Side-chain substitutions in a nanobody modeled against MoaE

The target is the molybdenum cofactor biosynthesis protein MoaE from a Candidatus Bathyarchaeota archaeon, possibly a single domain of it. The site considered here combines the start of its chain with helical, strand and loop segments. All structures and binding outcomes below are computed, and none has been tested by experiment.

Target sequence: MWDVKIYEGPVDLPIGQVIASVRENPELDEAGCIALYLGIVRGVSEDGREVESFLVEGDRDEVEKLLRHLAARLEGRWGVIDVRIHLVMGRLSVGDPILLVVVAGEYREDVLQAVKDAVDAIKSLKVLRKTEVLRQGE

Starting nanobody: QVQLQESGGGLVQAGGSLRLSCAASGNIDSIDAAGWYRQAPGKEREFVAGIDNDDTFYADSVKGRFTISRDNAKNTVYLQMNSLKPEDTAVYYCAARVSDTGRKYWGQGTQVTVSS

Co-folded model of the target and the binder:
């Protein structure tokens, strides 16, 4: 029910399959909105430096459990119909996908807030170490 | 079509115990994941406990008091609630994902009332 997956990357995320699975949810007749967030590796850090690669590390089992907790809490908090979280770990190149969040629900305000809260929580997750590997001498 | 039915709710005194059951009916193979949620009057629905394969997880407010479990032979999910408090009073809902459809289903809810 909480479709949470961790991938060893680099890998393409199965966006079409995840959305198709959401659309087969028996409660989808009550949905007015499906929102999707796709996080990708930026080529420029927030301070303007060139990014060579992006390293995502953590204990896979611990991260997966915390993401299931997050999905369950968001479903309860916002009353959304479906929450899917797929995360890529490993050394990723610029433009590679990192994170797919898909939320379905009746009202767009709840859905969009659930997506925002999911992304914010994942970005703040201390057991998930994220490192921008900068291009040296540039 | 898959249906979930909760049972085992009722009135209990503080410090008591209840065991909720959530039985899945219809033509299903197994339950992949399941959870319990609760909603008290005037409050938002909140997560209580979940089981995903063999992993269990709990809201902080119920850790150490509640235990979720699953019997795949009966296609049933349980919530053992010990050391109950008045703040545990709510309608308890189960939700489950079945393996053969990948779909999530909700029960209709069962009332739990904890008197002081």
């Amino acid at each position: 029910m909480w479709d949470v997956k961790i991938y060893e990357g680099p890998v393409d995320l199965p966006i079409g399959q995840v959305i198709a699975s959401v659309r087969e949810n028996p409660e989808l007749d009550e949905a007015g909105c499906i929102a999707l967030y796709l996080g990708i590796v930026r080529g420029v850090s927030e301070d303007g430096r060139e990014v060579e690669s992006f390293l995502v590390e953590g204990d896979r089992d611990e991260v997966e459990k915390l993401l299931r907790h997050l999905a369950a809490r968001l479903e309860g908090r916002w009353g959304v119909i479906d929450v899917r979280i797929h995360l890529v770990m490993g050394r990723l190149s610029v433009g590679d996908p990192i994170l797919l969040v898909v939320v379905a629900g009746e009202y767009r305000e709840d859905v969009l807030q659930a997506v925002k809260d999911a992304v914010d929580a994942i970005k703040s997750l201390k057991v998930l170490r994220k490192t921008e590997v900068l291009r040296q001498g540039e | 079509q898959v249906q979930l039915q909760e049972s085992g709710g009722g009135l209990v005194q503080a410090g008591g115990s209840l065991r909720l059951s959530c039985a899945a009916s219809g033509n299903i193979d197994s339950i992949d994941a399941a959870g319990w949620y609760r909603q008290a009057p005037g409050k938002e629905r909140e997560f209580v406990a979940g089981i995903d394969n063999d992993d269990t997880f709990y809201a902080d407010s119920v850790k150490g008091r509640f235990t979720i479990s699953r019997d795949n032979a009966k296609n049933t999910v349980y919530l053992q609630m010990n050391s109950l408090k008045p703040e545990d009073t709510a309608v308890y809902y189960c939700a489950a994902r079945v393996s053969d459809t990948g779909r999530k289903y909700w029960g209709q809810g069962t009332q739990v009332t904890v008197s002081s």

Numbering runs sequentially along each chain, and substitutions are always in the nanobody, whose binding loops are CDR1 to CDR3. Each variant is made from the running best and compared with it. Initially this is the starting nanobody, which has no reliably modeled position on the target.

The first variant has isoleucine in place of Asp52 in CDR2, with glycine in place of Ala95 and isoleucine in place of Arg103 in CDR3. Predicted affinity is lower. Two charges are removed, but neither design docks convincingly, so contacts offer no explanation.

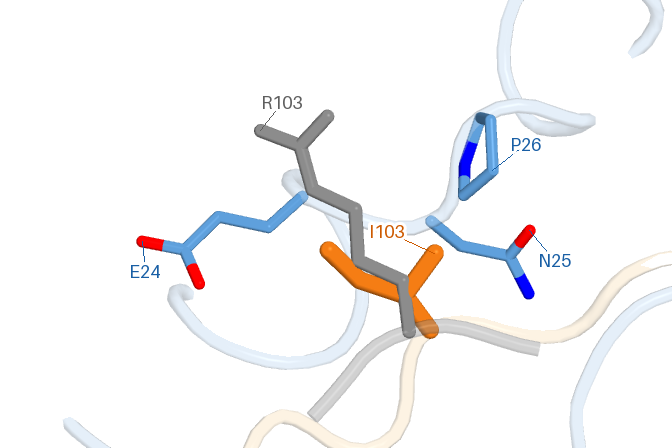
Isoleucine in place of Arg103 near target Glu24, Asn25 and Pro26, with the old side chain gray, the new one orange and target residues blue. Each close-up shows one of several predicted models, with close polar atoms joined by dashes; the text goes by what most predictions agree on, which may be fewer bonds.

Leucine in place of Ala33 in CDR1, with tryptophan in place of both Phe57 and Tyr58 in CDR2, is disfavored by the calculation. The added hydrophobic bulk leaves the binding mode unresolved.

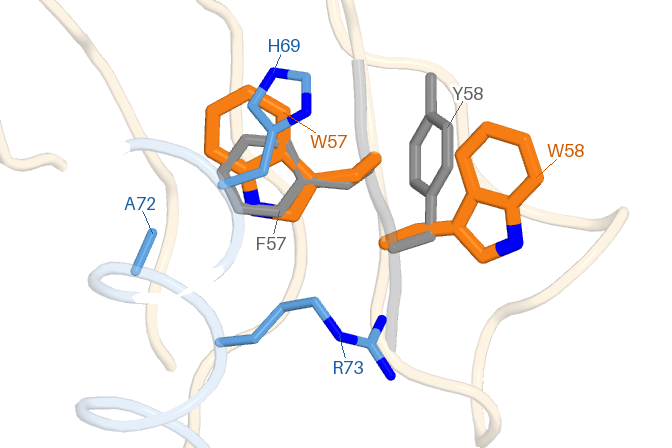
Tryptophans at 57 and 58 near target His69, Ala72 and Arg73, with the old binder overlaid on the new pose.

Arginine in place of Lys104 in CDR3 is predicted to boost binding. A defined interface appears, in which Arg104 lies against target Met1, forms salt bridges with target Glu27 and Glu75, and hydrogen-bonds to the backbone of target Ile81. Both side chains are positive, but arginine's flat guanidinium group can probably engage more acceptors at once. This variant becomes the running best.

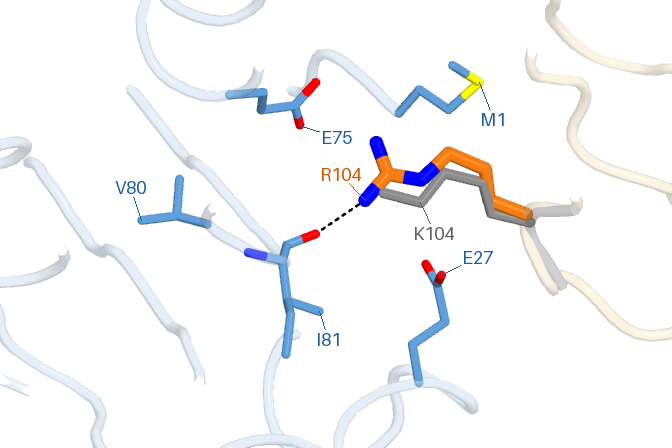
Arginine in place of Lys104 among target Met1, Glu27, Glu75 and Ile81, with the old binder overlaid on the new pose.

With glutamate in place of Phe57, threonine in place of Ala59 in CDR2 and aspartate in place of Arg97 in CDR3, predicted affinity decreases sharply. No dependable pose remains. In the running best, Phe57 rests against target Trp2, Lys65, Arg68 and His69, Ala59 grazes target His69, and Arg97 lies on target Met1. Losing the ring or reversing the charge could each be responsible.

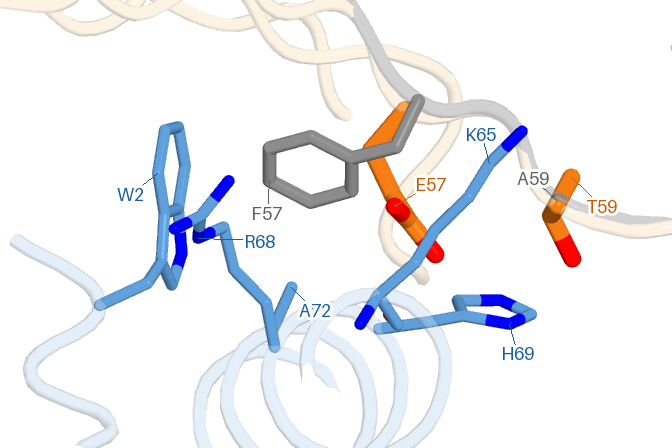
Glutamate at 57 and threonine at 59, overlaid on the earlier pose near target Trp2, Lys65, Arg68 and His69.

Lysine in place of Ala33 is predicted to be tolerated, with essentially no change. Alanine only leans on target Met1, whereas lysine also hydrogen-bonds to its backbone and reaches target Trp2. The backbone of nanobody Thr56 gains a hydrogen bond to target Lys65. These additions yield no evident benefit, and the variant is not retained.

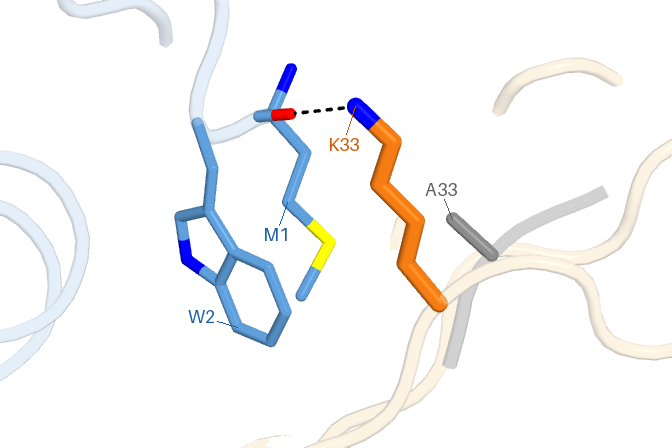
Lysine in place of Ala33 beside target Met1 and Trp2.

For serine in place of Thr101 in CDR3, predicted affinity is lower. Threonine brushes target Pro26, while serine, a methyl group smaller, keeps no persistent contact. So marginal a loss is at best a partial explanation.

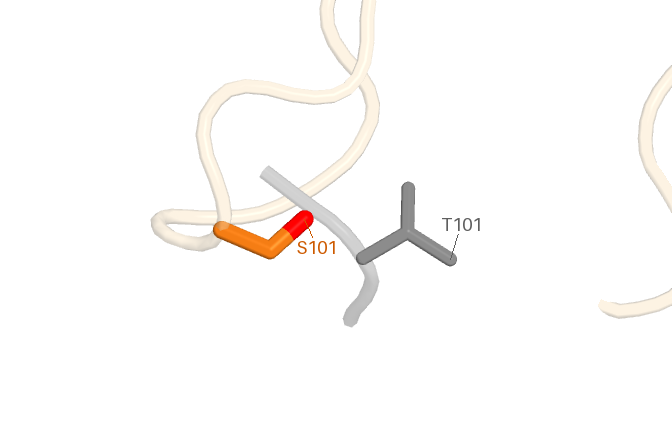
Serine in place of Thr101, with the old binder overlaid on the new pose and no target residue close enough to draw.

Lysine in place of Gly102 in CDR3 is predicted to be severely damaging. Glycine only skims target Pro26, yet the variant cannot be placed reliably. The loop may need glycine's conformational freedom.

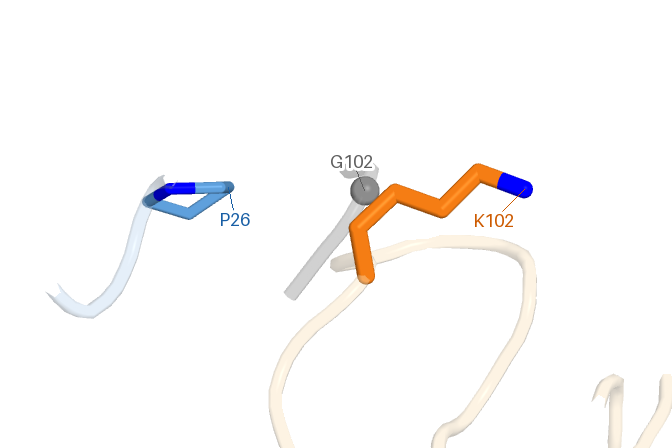
Lysine in place of Gly102 near target Pro26.

The combination of alanine in place of Gly35 in CDR1, isoleucine in place of Tyr58 and arginine in place of Gly102 is predicted to diminish binding. Ala35 turns a glancing contact with target Trp2 into packing, and Ile58 stays at the margin of target His69. Arg102 loses the light contact with target Pro26. This fits a preference for glycine at 102, although the substitutions are not separated.

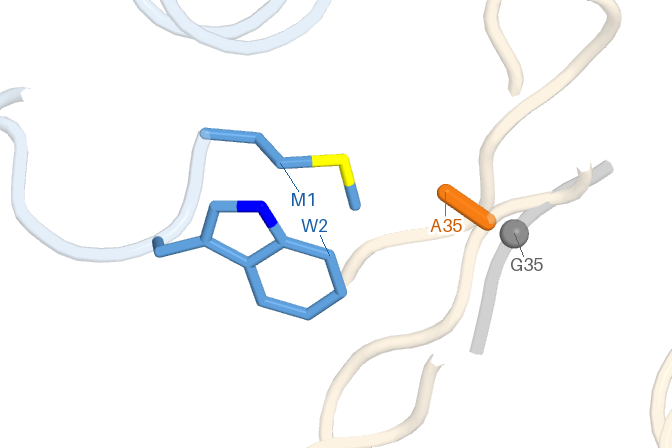
Alanine in place of Gly35 beside target Met1 and Trp2.

Tyrosine in place of Gly50 and glutamine in place of Asp55 in CDR2, with leucine in place of Arg97, are strongly disfavored by the calculation. The complex becomes ill-defined. A ring at 50 may crowd target Trp2, which glycine just reaches. Asp55's salt bridge to target Arg68 and the arginine lying on target Met1 are also given up.

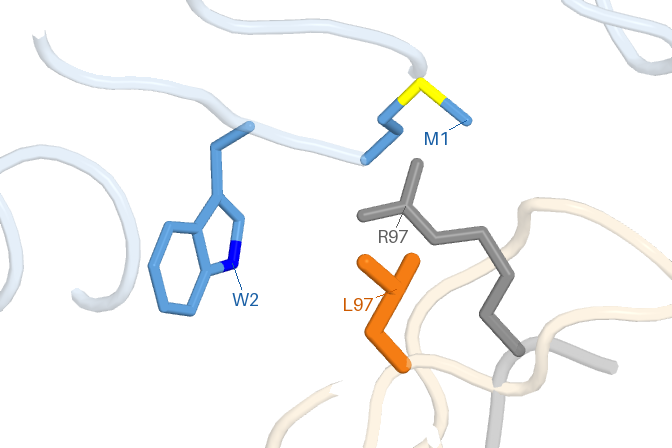
Leucine in place of Arg97 near target Met1 and Trp2.

Given tyrosine in place of Phe57, aspartate in place of Tyr58 and phenylalanine in place of Arg97, predicted affinity is much lower. No credible pose emerges. The new hydroxyl at 57 may fit poorly beside target Trp2 and the helix, but the charge changes near target His69 and Met1 are also candidates.

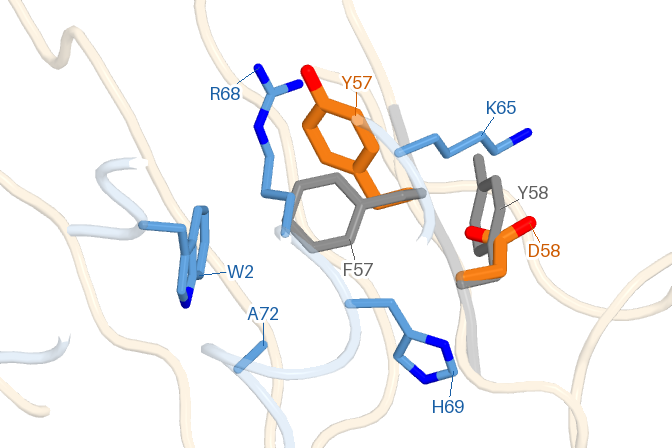
Tyrosine at 57 and aspartate at 58, overlaid on the earlier pose near target Trp2, Arg68 and His69.

Tryptophan in place of Arg103 is predicted to diminish binding greatly. Arginine lies along target Pro26 and Glu27, hydrogen-bonds to the Pro26 backbone and pairs with target Glu30. A neutral indole cannot supply that salt bridge, which may be why docking becomes uncertain here.

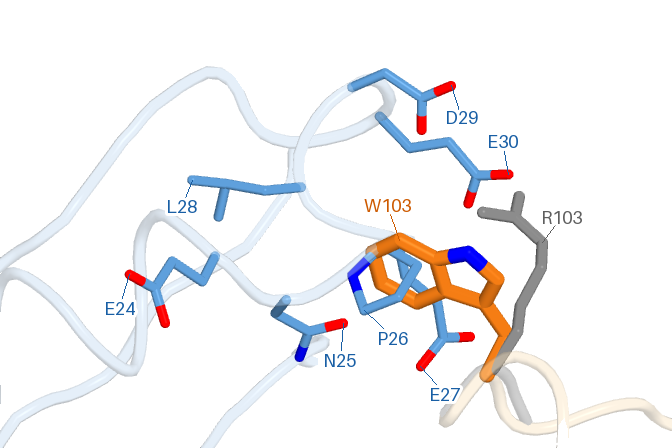
Tryptophan in place of Arg103, overlaid on the earlier pose near target Pro26, Glu27 and Glu30.

A variant with tyrosine in place of Gly35, histidine in place of Ile51 in CDR2 and histidine in place of Arg97 is predicted to be highly damaging. Its orientation is unresolved. All the original residues border target Met1 or Trp2, where the rings may not fit, and polar His51 could also disturb the nanobody's own packing.

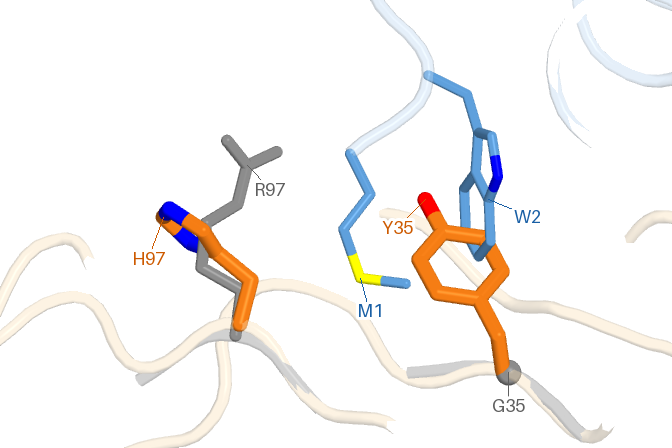
Tyrosine at 35 and histidine at 97, overlaid on the earlier pose near target Met1 and Trp2.

With tryptophan in place of Ala33, predicted affinity decreases. The residue trades target Met1 for target Trp2 and Ala72, and the nanobody shifts. Its Arg104 and Trp106 gain packing on target Glu75 and Gly76, respectively. However, its Phe47 leaves target Ala72, Phe57 leaves target Trp2, and Asp55 loses the salt bridge to target Arg68. The rigid ring seems to fit only by displacing other contacts.

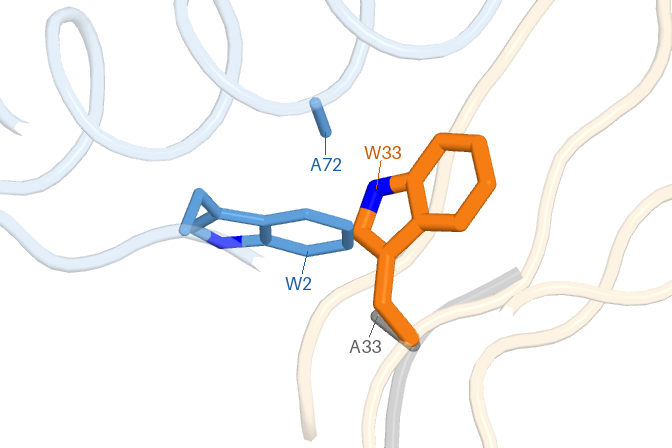
Tryptophan in place of Ala33 against target Trp2 and Ala72, with the old binder overlaid on the new pose.

Phenylalanine in place of Arg104 is heavily disfavored by the calculation. The ring can neither pair with target Glu27 and Glu75 nor donate a hydrogen bond to the target backbone, and the defined pose disappears. Together with the lysine comparison, this suggests a need for arginine's geometry as well as its charge.

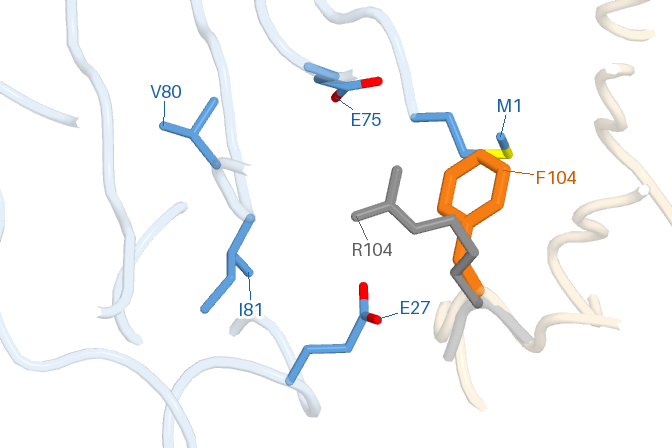
Phenylalanine in place of Arg104, overlaid on the earlier pose near target Met1, Glu27, Glu75 and Ile81.

Methionine in place of Ala95, with tryptophan in place of both Ala96 and Arg103, all in CDR3, leaves predicted affinity about level. Both alanines graze target Met1. In the variant, Met95 packs against target Trp2, Trp96 has no lasting contact, and Trp103 keeps only packing on target Pro26. Nanobody Asp52 gains contact with target Met1 as Arg104 loses it, while Arg97 meets target Trp2 and pairs with target Glu75. This rearrangement may offset the cost of Trp103 seen alone. The running best is unchanged.

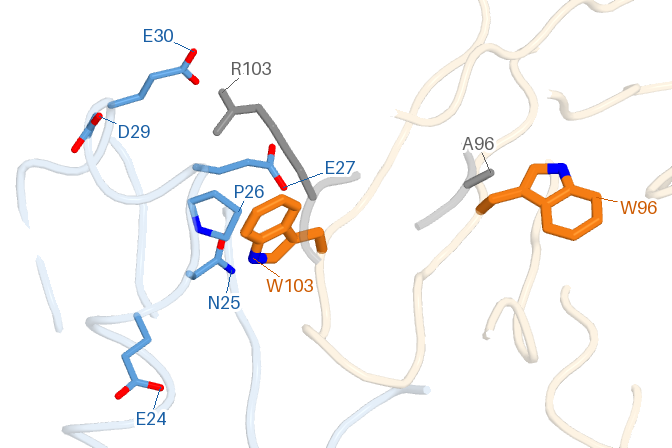
Tryptophans at 103 and 96, shown with target Pro26, Glu27 and Glu30.

When glutamate in place of Asp52 accompanies asparagine in place of Asp55 and tryptophan in place of Tyr58, predicted affinity is far lower. The nanobody no longer adopts a clear pose. Asp52 sits against target Trp2, where a longer chain may fit badly. Asn55 lacks the charge to pair with target Arg68, and Trp58 adds bulk near target His69. The individual effects are unknown.

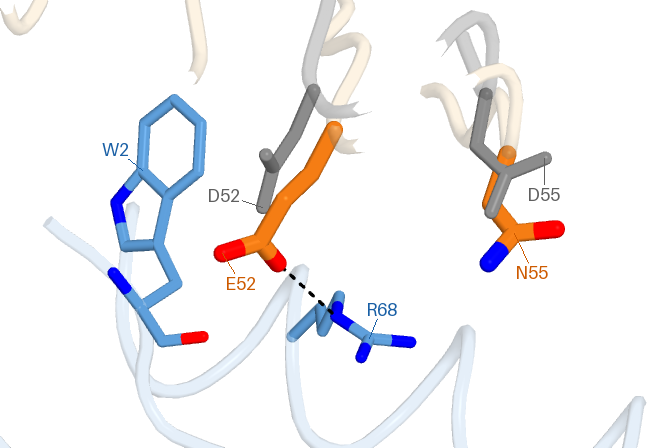
Glutamate at 52 and asparagine at 55 near target Trp2 and Arg68.

Serine in place of Gly50, leucine in place of Phe57 and glycine in place of Ala96 are together predicted to be very damaging. The modeled placement is unreliable. Positions 50 and 96 only fringe target Trp2 and Met1, so losing Phe57's broad, flat contact is a plausible cause, though a side chain at 50 could also interfere.

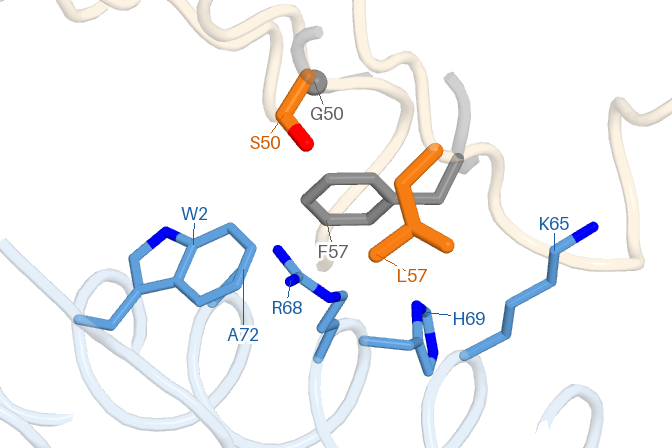
Leucine at 57 and serine at 50 near target Trp2, Lys65, Arg68 and His69.

With lysine in place of Ala33 and glycine in place of both Asp55 and Tyr58, predicted affinity increases markedly. Lys33 again contacts target Met1 and Trp2 and bonds to the Met1 backbone, but now also forms a salt bridge with target Asp3, as does nanobody Arg97. Gly55 gives up target Arg68, which nanobody Asp54 takes over, and Gly58 still just reaches target His69. Nanobody Asp52 gains a hydrogen bond to target Trp2, while Arg104 loses its bond to target Ile81. Since Lys33 alone makes no difference, one or both glycines appear necessary, perhaps by letting CDR2 settle differently. This variant becomes the running best.

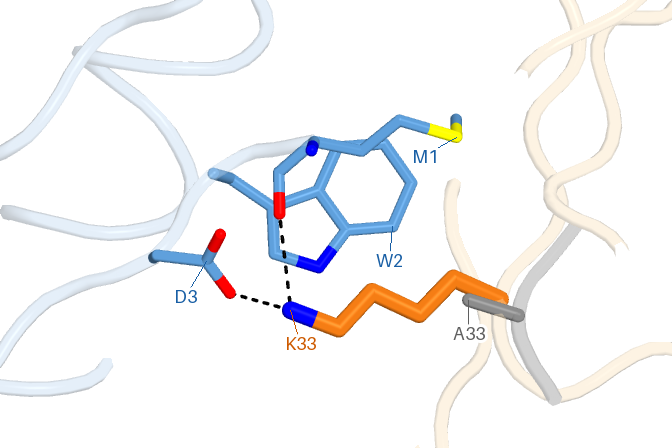
Lysine in place of Ala33 beside target Met1, Trp2 and Asp3.

That variant is the best overall, carrying Lys33, Gly55, Gly58 and Arg104. It has a confidently modeled interface and much higher predicted affinity than the starting nanobody.

Final nanobody: QVQLQESGGGLVQAGGSLRLSCAASGNIDSIDKAGWYRQAPGKEREFVAGIDNDGTFGADSVKGRFTISRDNAKNTVYLQMNSLKPEDTAVYYCAARVSDTGRRYWGQGTQVTVSS

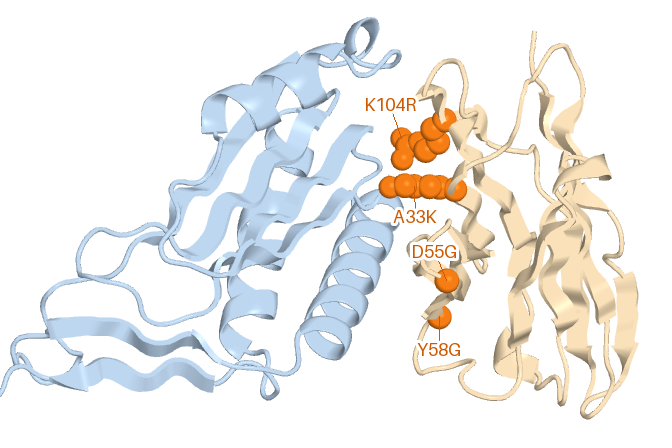
The final complex, with the target pale blue, the nanobody pale orange and side chains that differ from the start as orange spheres.

The predictions favor a binder that surrounds target Met1 and Trp2 and matches the charges on either side. Long, positive side chains serve the acidic side: Lys33 and Arg97 pair with target Asp3, Arg103 with target Glu30, and Arg104 with target Glu27 and Glu75, while also bonding to the backbone of target Val80. Arginine at 104 has the clearest individual support. On the basic side, nanobody Asp52 and Asp54 meet target Arg68, and Phe57 spans target Trp2 and the helix. The framework contributes too, though it is never varied: Phe47 covers target His69, Ala72 and Arg73, Glu44 pairs with target Arg77, and Tyr37 and Arg45 bond to the backbone of target Ala72 and Gly76, respectively.

The calculation also favors glycines at 55 and 58 in combination with Lys33, and keeping Thr101 and Gly102. It argues against tryptophan at 33, phenylalanine at 104, and tryptophan at 103 without compensating changes. Replacing Phe57 or Arg97, or introducing tyrosine at 35 or 50, also looks unfavorable, although that evidence comes only from combined substitutions.